User: The starting design is a 63-residue minibinder: SEEEEIKKEIEEAVRKYLITQAVVFQLLLEHMDGFSEEEKKEIERKFERIKRILEEILEILKQ
Its target is fatty acid binding protein 1-B.1 from Danio: MPFSGKFELEKYEGWEEFMTAIGHQELLKKANDGKTQFEIQENGNDYCLTTRSGGKVLNNSFTIGQDTEIQMLSGDKVKTVVHKDGQKLKAALGNITLTWELLDENTLLITLSTADNVAYKRFSKRVA

This is the structural model for those sequences.
Amino acid sequence: MPFSGKFELEKYEGWEEFMTAIGHQELLKKANDGKTQFEIQENGNDYCLTTRSGGKVLNNSFTIGQDTEIQMLSGDKVKTVVHKDGQKLKAALGNITLTWELLDENTLLITLSTADNVAYKRFSKRVA
Amino acid sequence: SEEEEIKKEIEEAVRKYLITQAVVFQLLLEHMDGFSEEEKKEIERKFERIKRILEEILEILKQ
């Protein structure tokens, strides 16, 4: 199952629990995910990720196993290494573990987890 | 020394927390459709203040 494709967020779970675990529960009341789209281009170990949210576009590229710098929508830059284990991509971003996993040919699961295994899960459907 | 090891541990924890806050801010920017412009500005100021405080702590730890 290839990662390449375009995905749109269908649902998410654990947002309130995750924000509470990282100490930002005061920000919960108006969270409403817009139509977030995530595009992946996979070429061997090279990845290009495009996030479209709220009229903004963010592009990032990395190679599996190599030091990389990820740019955030805020303009902040974060250093990490993305690892691939079978059909799952994994990276550490500070105290958060980020994974990408294809649950089936058309379903992308993105999970953010705390050190205490509190998880925020985003389920996206392939649209192209 | 034990003091230097503790200082390095604190420094590492602060650096990780800085990254964690950047990730949280990214998630909030993706979840902001229901927020007013004033609320968005308040959230942006909040994360800017957090970043500045943590960077000041890192600067102090380098001394």
């Amino acid at each position: 199952m290839p990662f390449s494709g375009k995905f749109e967020l269908e649902k998410y779970e654990g947002w309130e629990e995750f924000m509470t675990a990282i100490g930002h529960q005061e920000l919960l009341k108006k969270a409403n995910d817009g139509k977030t789209q995530f595009e992946i281009q996979e070429n061997g170990n090279d990845y290009c990720l495009t996030t479209r949210s709220g009229g903004k576009v963010l592009n990032n590229s990395f190679t599996i196993g190599q030091d990389t710098e990820i740019q955030m929508l805020s303009g902040d830059k974060v250093k990490t290494v993305v690892h691939k284990d079978g059909q799952k991509l994994k990276a550490a971003l500070g105290n958060i573990t980020l994974t990408w996993e294809l649950l089936d040919e058309n379903t992308l699961l993105i999970t953010l987890s705390t050190a205490d295994n509190v998880a925020y899960k985003r389920f996206s459907k392939r649209v192209a | 020394s034990e003091e230097e090891e503790i200082k390095k541990e604190i420094e590492e924890a602060v650096r990780k927390y800085l990254i964690t806050q950047a990730v949280v801010f990214q998630l909030l920017l993706e979840h902001m459709d229901g927020f007013s412009e004033e609320e968005k500005k308040e959230i942006e100021r909040k994360f800017e203040r957090i970043k500045r405080i943590l960077e000041e702590i890192l600067e102090i730890l380098k001394q």
How does the design sit?

Reply: Its first helix runs along the target's cavity, with binder Leu27 against target Trp15, Phe18, Leu112 and Tyr120. The second helix adds salt bridges to target Glu26 and Asp76. All structures and outcomes here are computed, and no binder has been made or tested.

User: Take V23T+E30P. Binder Val23 rests on target Leu93 and Ile96, while Glu30 grazes target Ser53 and Arg122, among others.

Reply: Predicted binding is weaker, so the start remains the working design. Thr23 keeps its neighbors and Pro30 makes a backbone hydrogen bond with target Gly34, but binder Leu27 loses target Trp15. Proline may distort the helix.

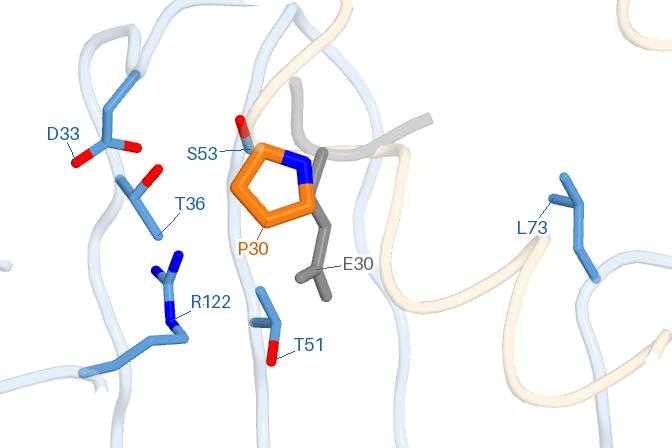
E30P near target Ser53 and Arg122, with the old side chain gray, the new one orange and target residues blue. Only one of the repeated predictions is pictured each time, with dashes for its possible hydrogen bonds; the description keeps to bonds found in a majority of the models.

User: What about F35E+F47T? Binder Phe35 touches target Ala31, and Phe47 covers target His24 and Leu27.

Reply: The pair comes out behind in the prediction. Glu35 only brushes target Lys30 and Thr47 has no lasting contact, so lost aromatic packing is the likely cost.

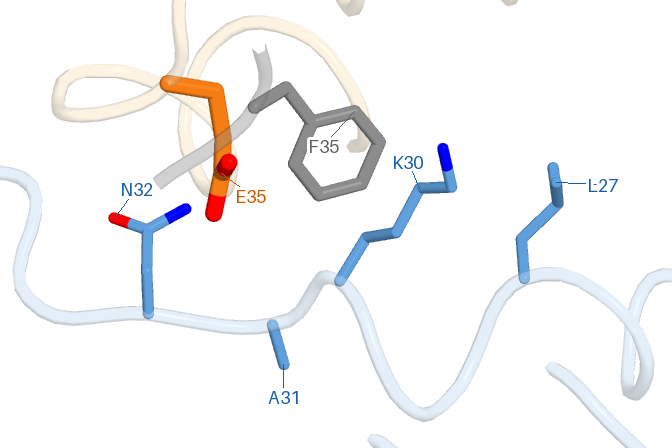
F35E beside target Lys30 and Ala31.

User: In T20S+L29M, binder Thr20 starts out hydrogen-bonded to target Asn95, and Leu29 lies on target Leu73 and Ser74.

Reply: These edits weaken predicted binding. Ser20 keeps only the bond to Asn95's backbone, and Met29 loses Ser74. Either loss could matter.

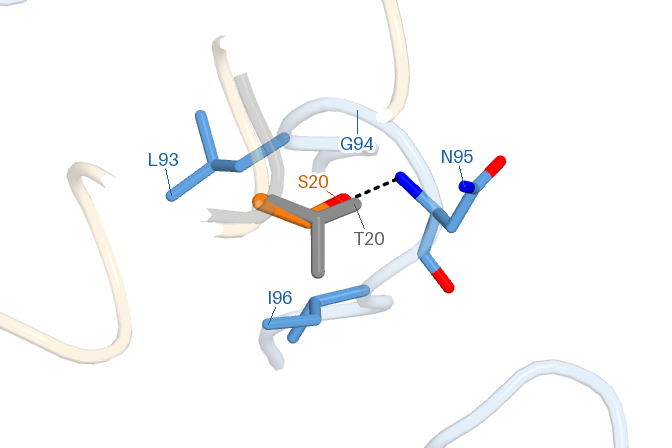
T20S with target Asn95 and Ile96.

User: And K16N+K51Y? Binder Lys16 leans on target Gly94, and Lys51 pairs with target Asp76.

Reply: The prediction puts it behind. Asn16 still meets Gly94, but neutral Tyr51 cannot form the salt bridge, a plausible cause. Binder Thr20 also loses a bond to target Asn95.

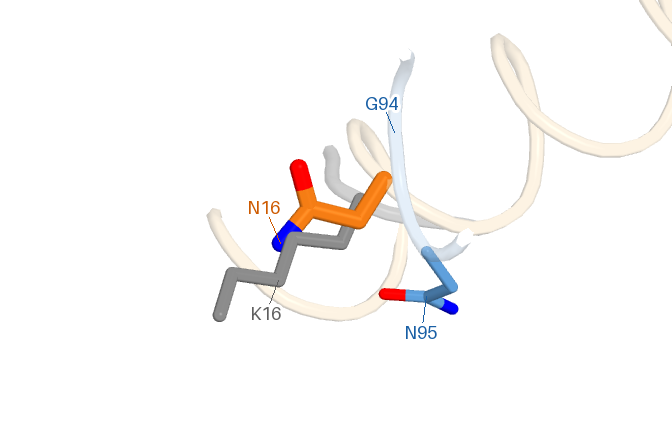
K16N next to target Gly94 and Asn95.

User: Consider V24F+Q26F. Binder Val24 fits against target Met19, Ile22 and His24. Gln26 touches target Met72 and Leu73, hydrogen-bonding to the latter's backbone.

Reply: Predicted binding is far weaker. No reliable placement emerges, so contacts cannot explain it, though two added rings may crowd the cavity.

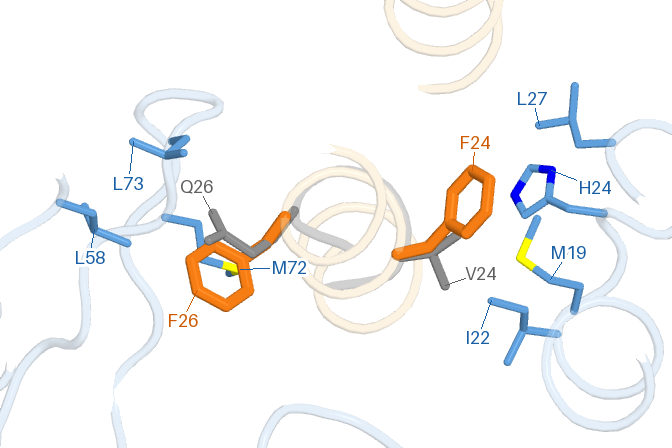
V24F+Q26F among target Met19, Ile22, Met72 and Leu73.

User: How does Q26F+E30K fare? Binder Gln26 has that bond to target Leu73, and Glu30 sits near target Arg122.

Reply: It falls behind in the prediction. Phe26 reaches target Leu58 but gives up the hydrogen bond, and Lys30 probably repels Arg122. Since Phe26 finds a placement here, Phe24 may have contributed to the previous round's larger drop.

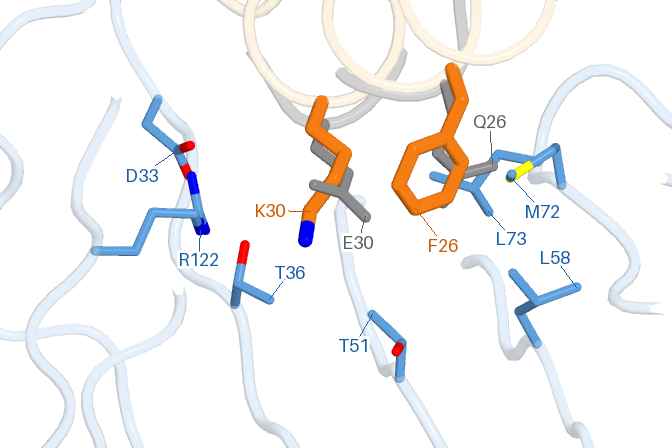
Q26F+E30K with target Leu58, Leu73 and Arg122.

User: Next is H31Q+F35Y. Binder His31 touches target Tyr12, Trp15 and Ala31 and hydrogen-bonds to target Tyr120. Phe35 rests on target Ala31.

Reply: Predicted binding is stronger, and this becomes the working design. Gln31 keeps Trp15 and bonds to target Asn32's backbone, while Tyr35 packs against target Lys30. Binder Glu30 gains a backbone hydrogen bond with target Ser53. Both new side chains may suit this polar loop, but their contributions cannot be separated.

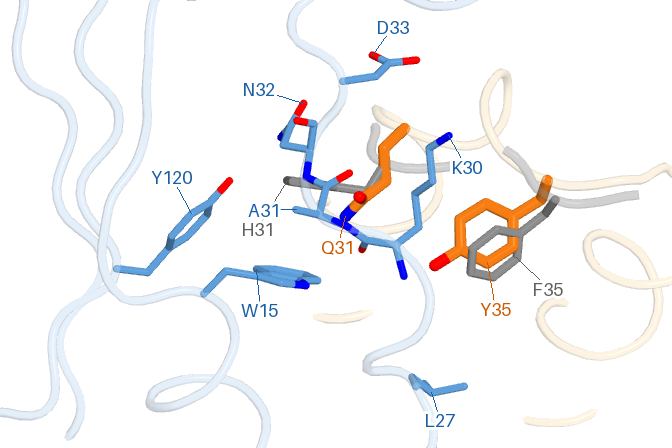
H31Q+F35Y near target Trp15, Lys30 and Asn32.

User: From there, L29V+Y35F? Binder Leu29 spans target Leu73 and Ser74, and Tyr35 meets target Lys30.

Reply: This one trails in the prediction. Val29 misses Ser74, and Phe35 shifts to target Lys29. The shorter side chain or the missing hydroxyl could be responsible.

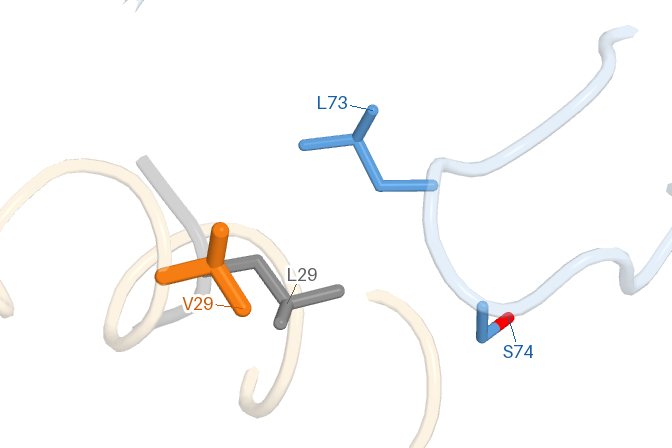
L29V beside target Leu73 and Ser74.

User: L29N+K51N replaces the same binder leucine, along with the lysine paired with target Asp76.

Reply: Predicted binding drops sharply. Asn29 holds target Leu73 but not Ser74, and Asn51 hardly reaches Asp76. Losing nonpolar packing and a salt bridge together probably outweighs gains elsewhere.

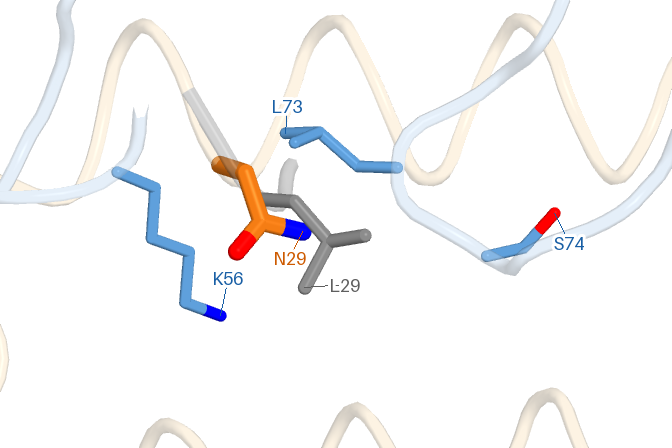
L29N with target Lys56, Leu73 and Ser74.

User: What of K16I+Y35D? Binder Lys16 contacts target Gly94, and Tyr35 contacts target Lys30.

Reply: It comes out far behind in the prediction. Ile16 adds target Asn95, but binder Thr20 loses a hydrogen bond there. Asp35 makes no stable contact, suggesting that an acid substitutes poorly for the ring, even near lysines.

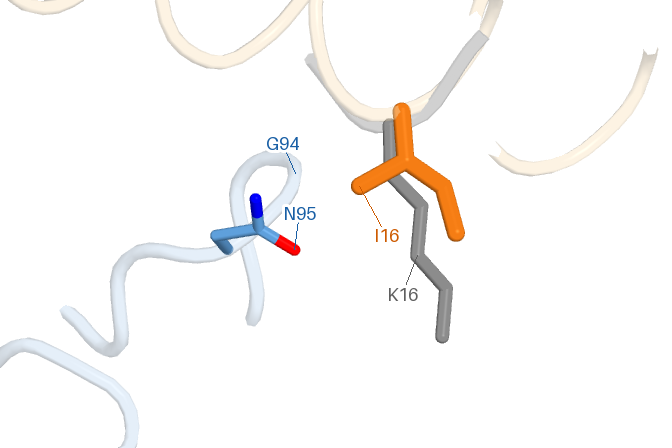
K16I against target Gly94 and Asn95.

User: Now E39D+F47W. Binder Glu39 forms a salt bridge with target Lys29, and Phe47 covers target His24 and Leu27.

Reply: Binding is predicted to be much weaker. Asp39 keeps the bridge, but Trp47 leaves both partners and just skims target Asp76. As with threonine, phenylalanine's fit is lost, which seems the likelier cause.

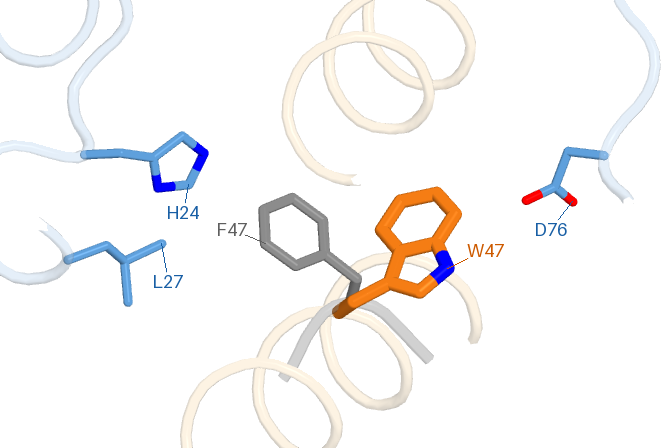
F47W with target His24, Leu27 and Asp76.

User: And L29I+E30D? Binder Leu29 touches target Leu73 and Ser74, while Glu30 has backbone hydrogen bonds with target Thr36 and Ser53.

Reply: The working design stays ahead in the prediction. Ile29 loses Ser74, and Asp30 retains only Ser53. Branching and reach may matter even when the chemistry is similar.

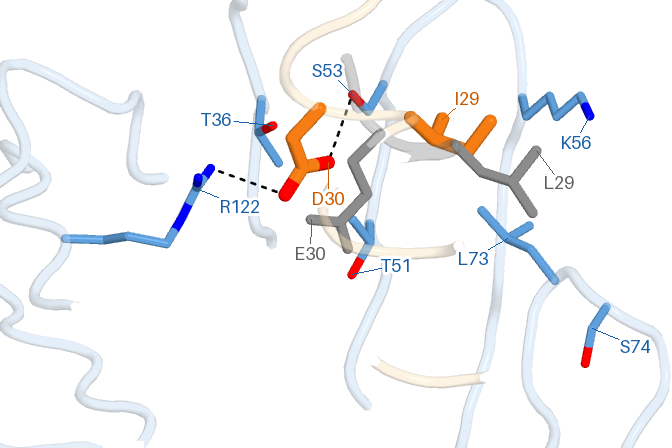
L29I+E30D near target Thr36, Ser53, Leu73 and Ser74.

User: K16E+L29Y changes the binder lysine on target Gly94 and the leucine on target Leu73 and Ser74.

Reply: The result is weaker predicted binding. Glu16 hydrogen-bonds to target Asn95, and Tyr29 packs against target Lys56 and bonds to target Gly54's backbone. However, the Ser74 contact and binder Glu30's bond to target Ser53 disappear, perhaps offsetting those gains.

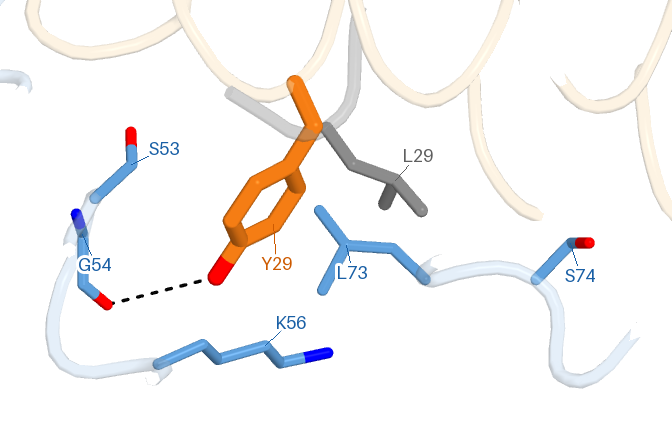
L29Y among target Gly54, Lys56 and Leu73.

User: How about D33N+G34Y? Binder Asp33 grazes target Lys35 and Gly54, and binder Gly34 has no regular partner.

Reply: Predicted binding is about the same, so neither edit is kept. Asn33 still brushes Gly54, and Tyr34 lies on target Asn32 and Asp33, polar neighbors that may offer a ring little.

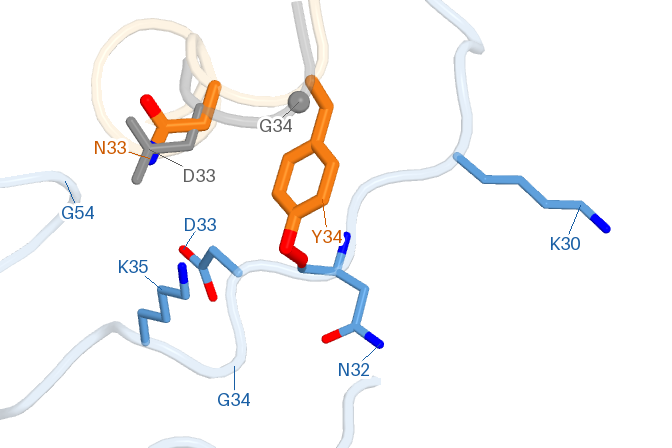
D33N+G34Y beside target Asn32, Asp33 and Gly54.

User: Take I19F+Q31F. Binder Ile19 sits on target Val78, Leu93 and Gly94. Gln31 touches target Trp15 and bonds to target Asn32.

Reply: The prediction ranks it behind. Phe19 trades Leu93 for target Lys79, while Phe31 loses Trp15 and the hydrogen bond. Both rings may fit these spaces poorly.

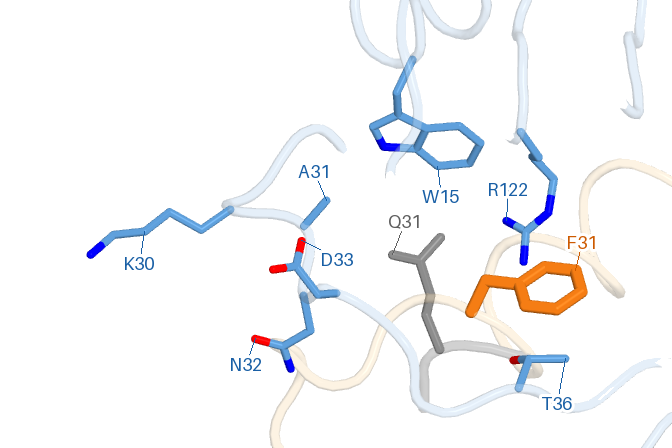
Q31F with target Trp15, Asn32 and Arg122.

User: What does E11K+Q26H do? Binder Glu11 makes no steady contact, and Gln26 touches target Met72 and Leu73, bonding to the latter's backbone.

Reply: It comes out ahead in the prediction and becomes the working design. Lys11 also stays clear of the target, and His26 preserves glutamine's contacts. Binder Glu30 gains target Leu73, and Gln31 now bonds to target Ala31's backbone. Histidine may seat the helix better, though an effect of the new charge remains possible.

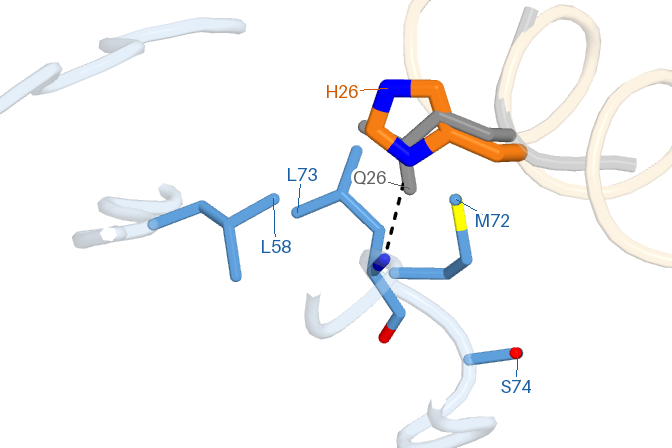
Q26H against target Met72 and Leu73.

User: Then Q21N+D33G? Binder Gln21 hydrogen-bonds to target His24, and binder Asp33 now rests on target Gly54.

Reply: Predicted binding weakens. Asn21 appears too short to reach His24, and Gly33 only grazes target Asn32. Binder Glu30 also trades target Ser53 and Leu73 for a salt bridge with target Arg122.

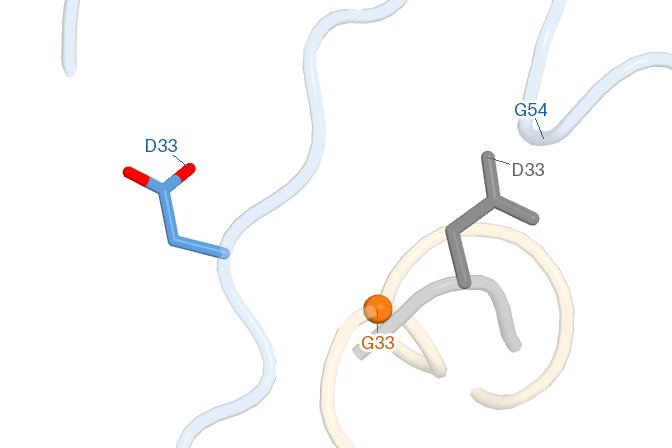
D33G near target Asp33 and Gly54.

User: And H26Y+D33Q? Binder His26 bonds to target Leu73's backbone, and binder Asp33 touches target Gly54.

Reply: The design lands far behind in the prediction. Tyr26 still packs against target Met72 and Leu73 but, like phenylalanine, loses the bond. Gln33 hydrogen-bonds to target Ser53 and Gly54, while binder Glu30 lets go of Ser53. The losses presumably outweigh the new bonds.

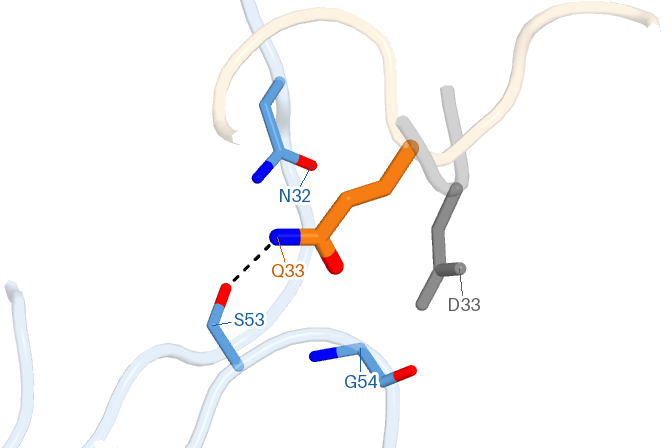
D33Q with target Asn32, Ser53 and Gly54.

User: Which design is best overall?

Reply: The one carrying E11K+Q26H+H31Q+F35Y, with a confidently modelled interface and far stronger predicted binding than the start: SEEEEIKKEIKEAVRKYLITQAVVFHLLLEQMDGYSEEEKKEIERKFERIKRILEEILEILKQ

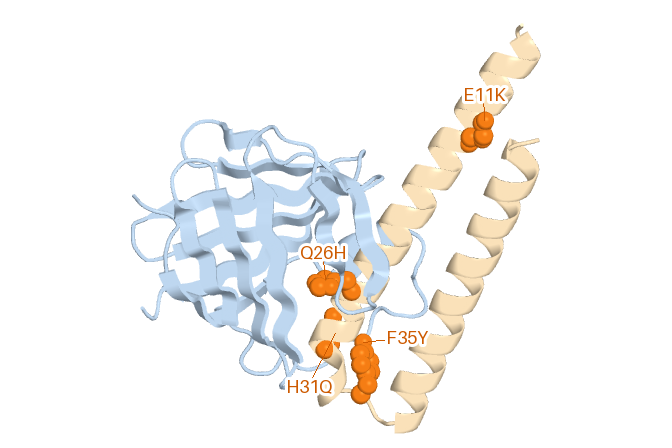
The final complex, with the target pale blue, the binder pale orange and side chains changed from the start as orange spheres.

User: What does this target want from a binder?

Reply: The predictions favor a helix with aliphatic side chains at binder positions 19, 23, 24, 27 and 28, facing target residues such as Trp15, Ile22 and Leu93. Leucine at 29 spans target Leu73 and Ser74, and phenylalanine at 47 covers target His24 and Leu27.

Around that core, they favor hydrogen bonds from binder Thr20 to target Asn95, Gln21 to target His24, His26 to target Leu73, Glu30 to target Ser53, and Gln31 and Tyr35 to the target's loop around Lys30. Salt bridges join binder Glu39, Lys46 and Lys51 to target Lys29, Glu26 and Asp76, respectively.

They disfavor phenylalanine at binder positions 19, 24, 26 and 31, tyrosine at 26, proline or lysine at 30, acids at 35, and replacing Leu29, Phe47 or Lys51. Because every round pairs edits, these preferences are inferences, best supported where several substitutions point the same way.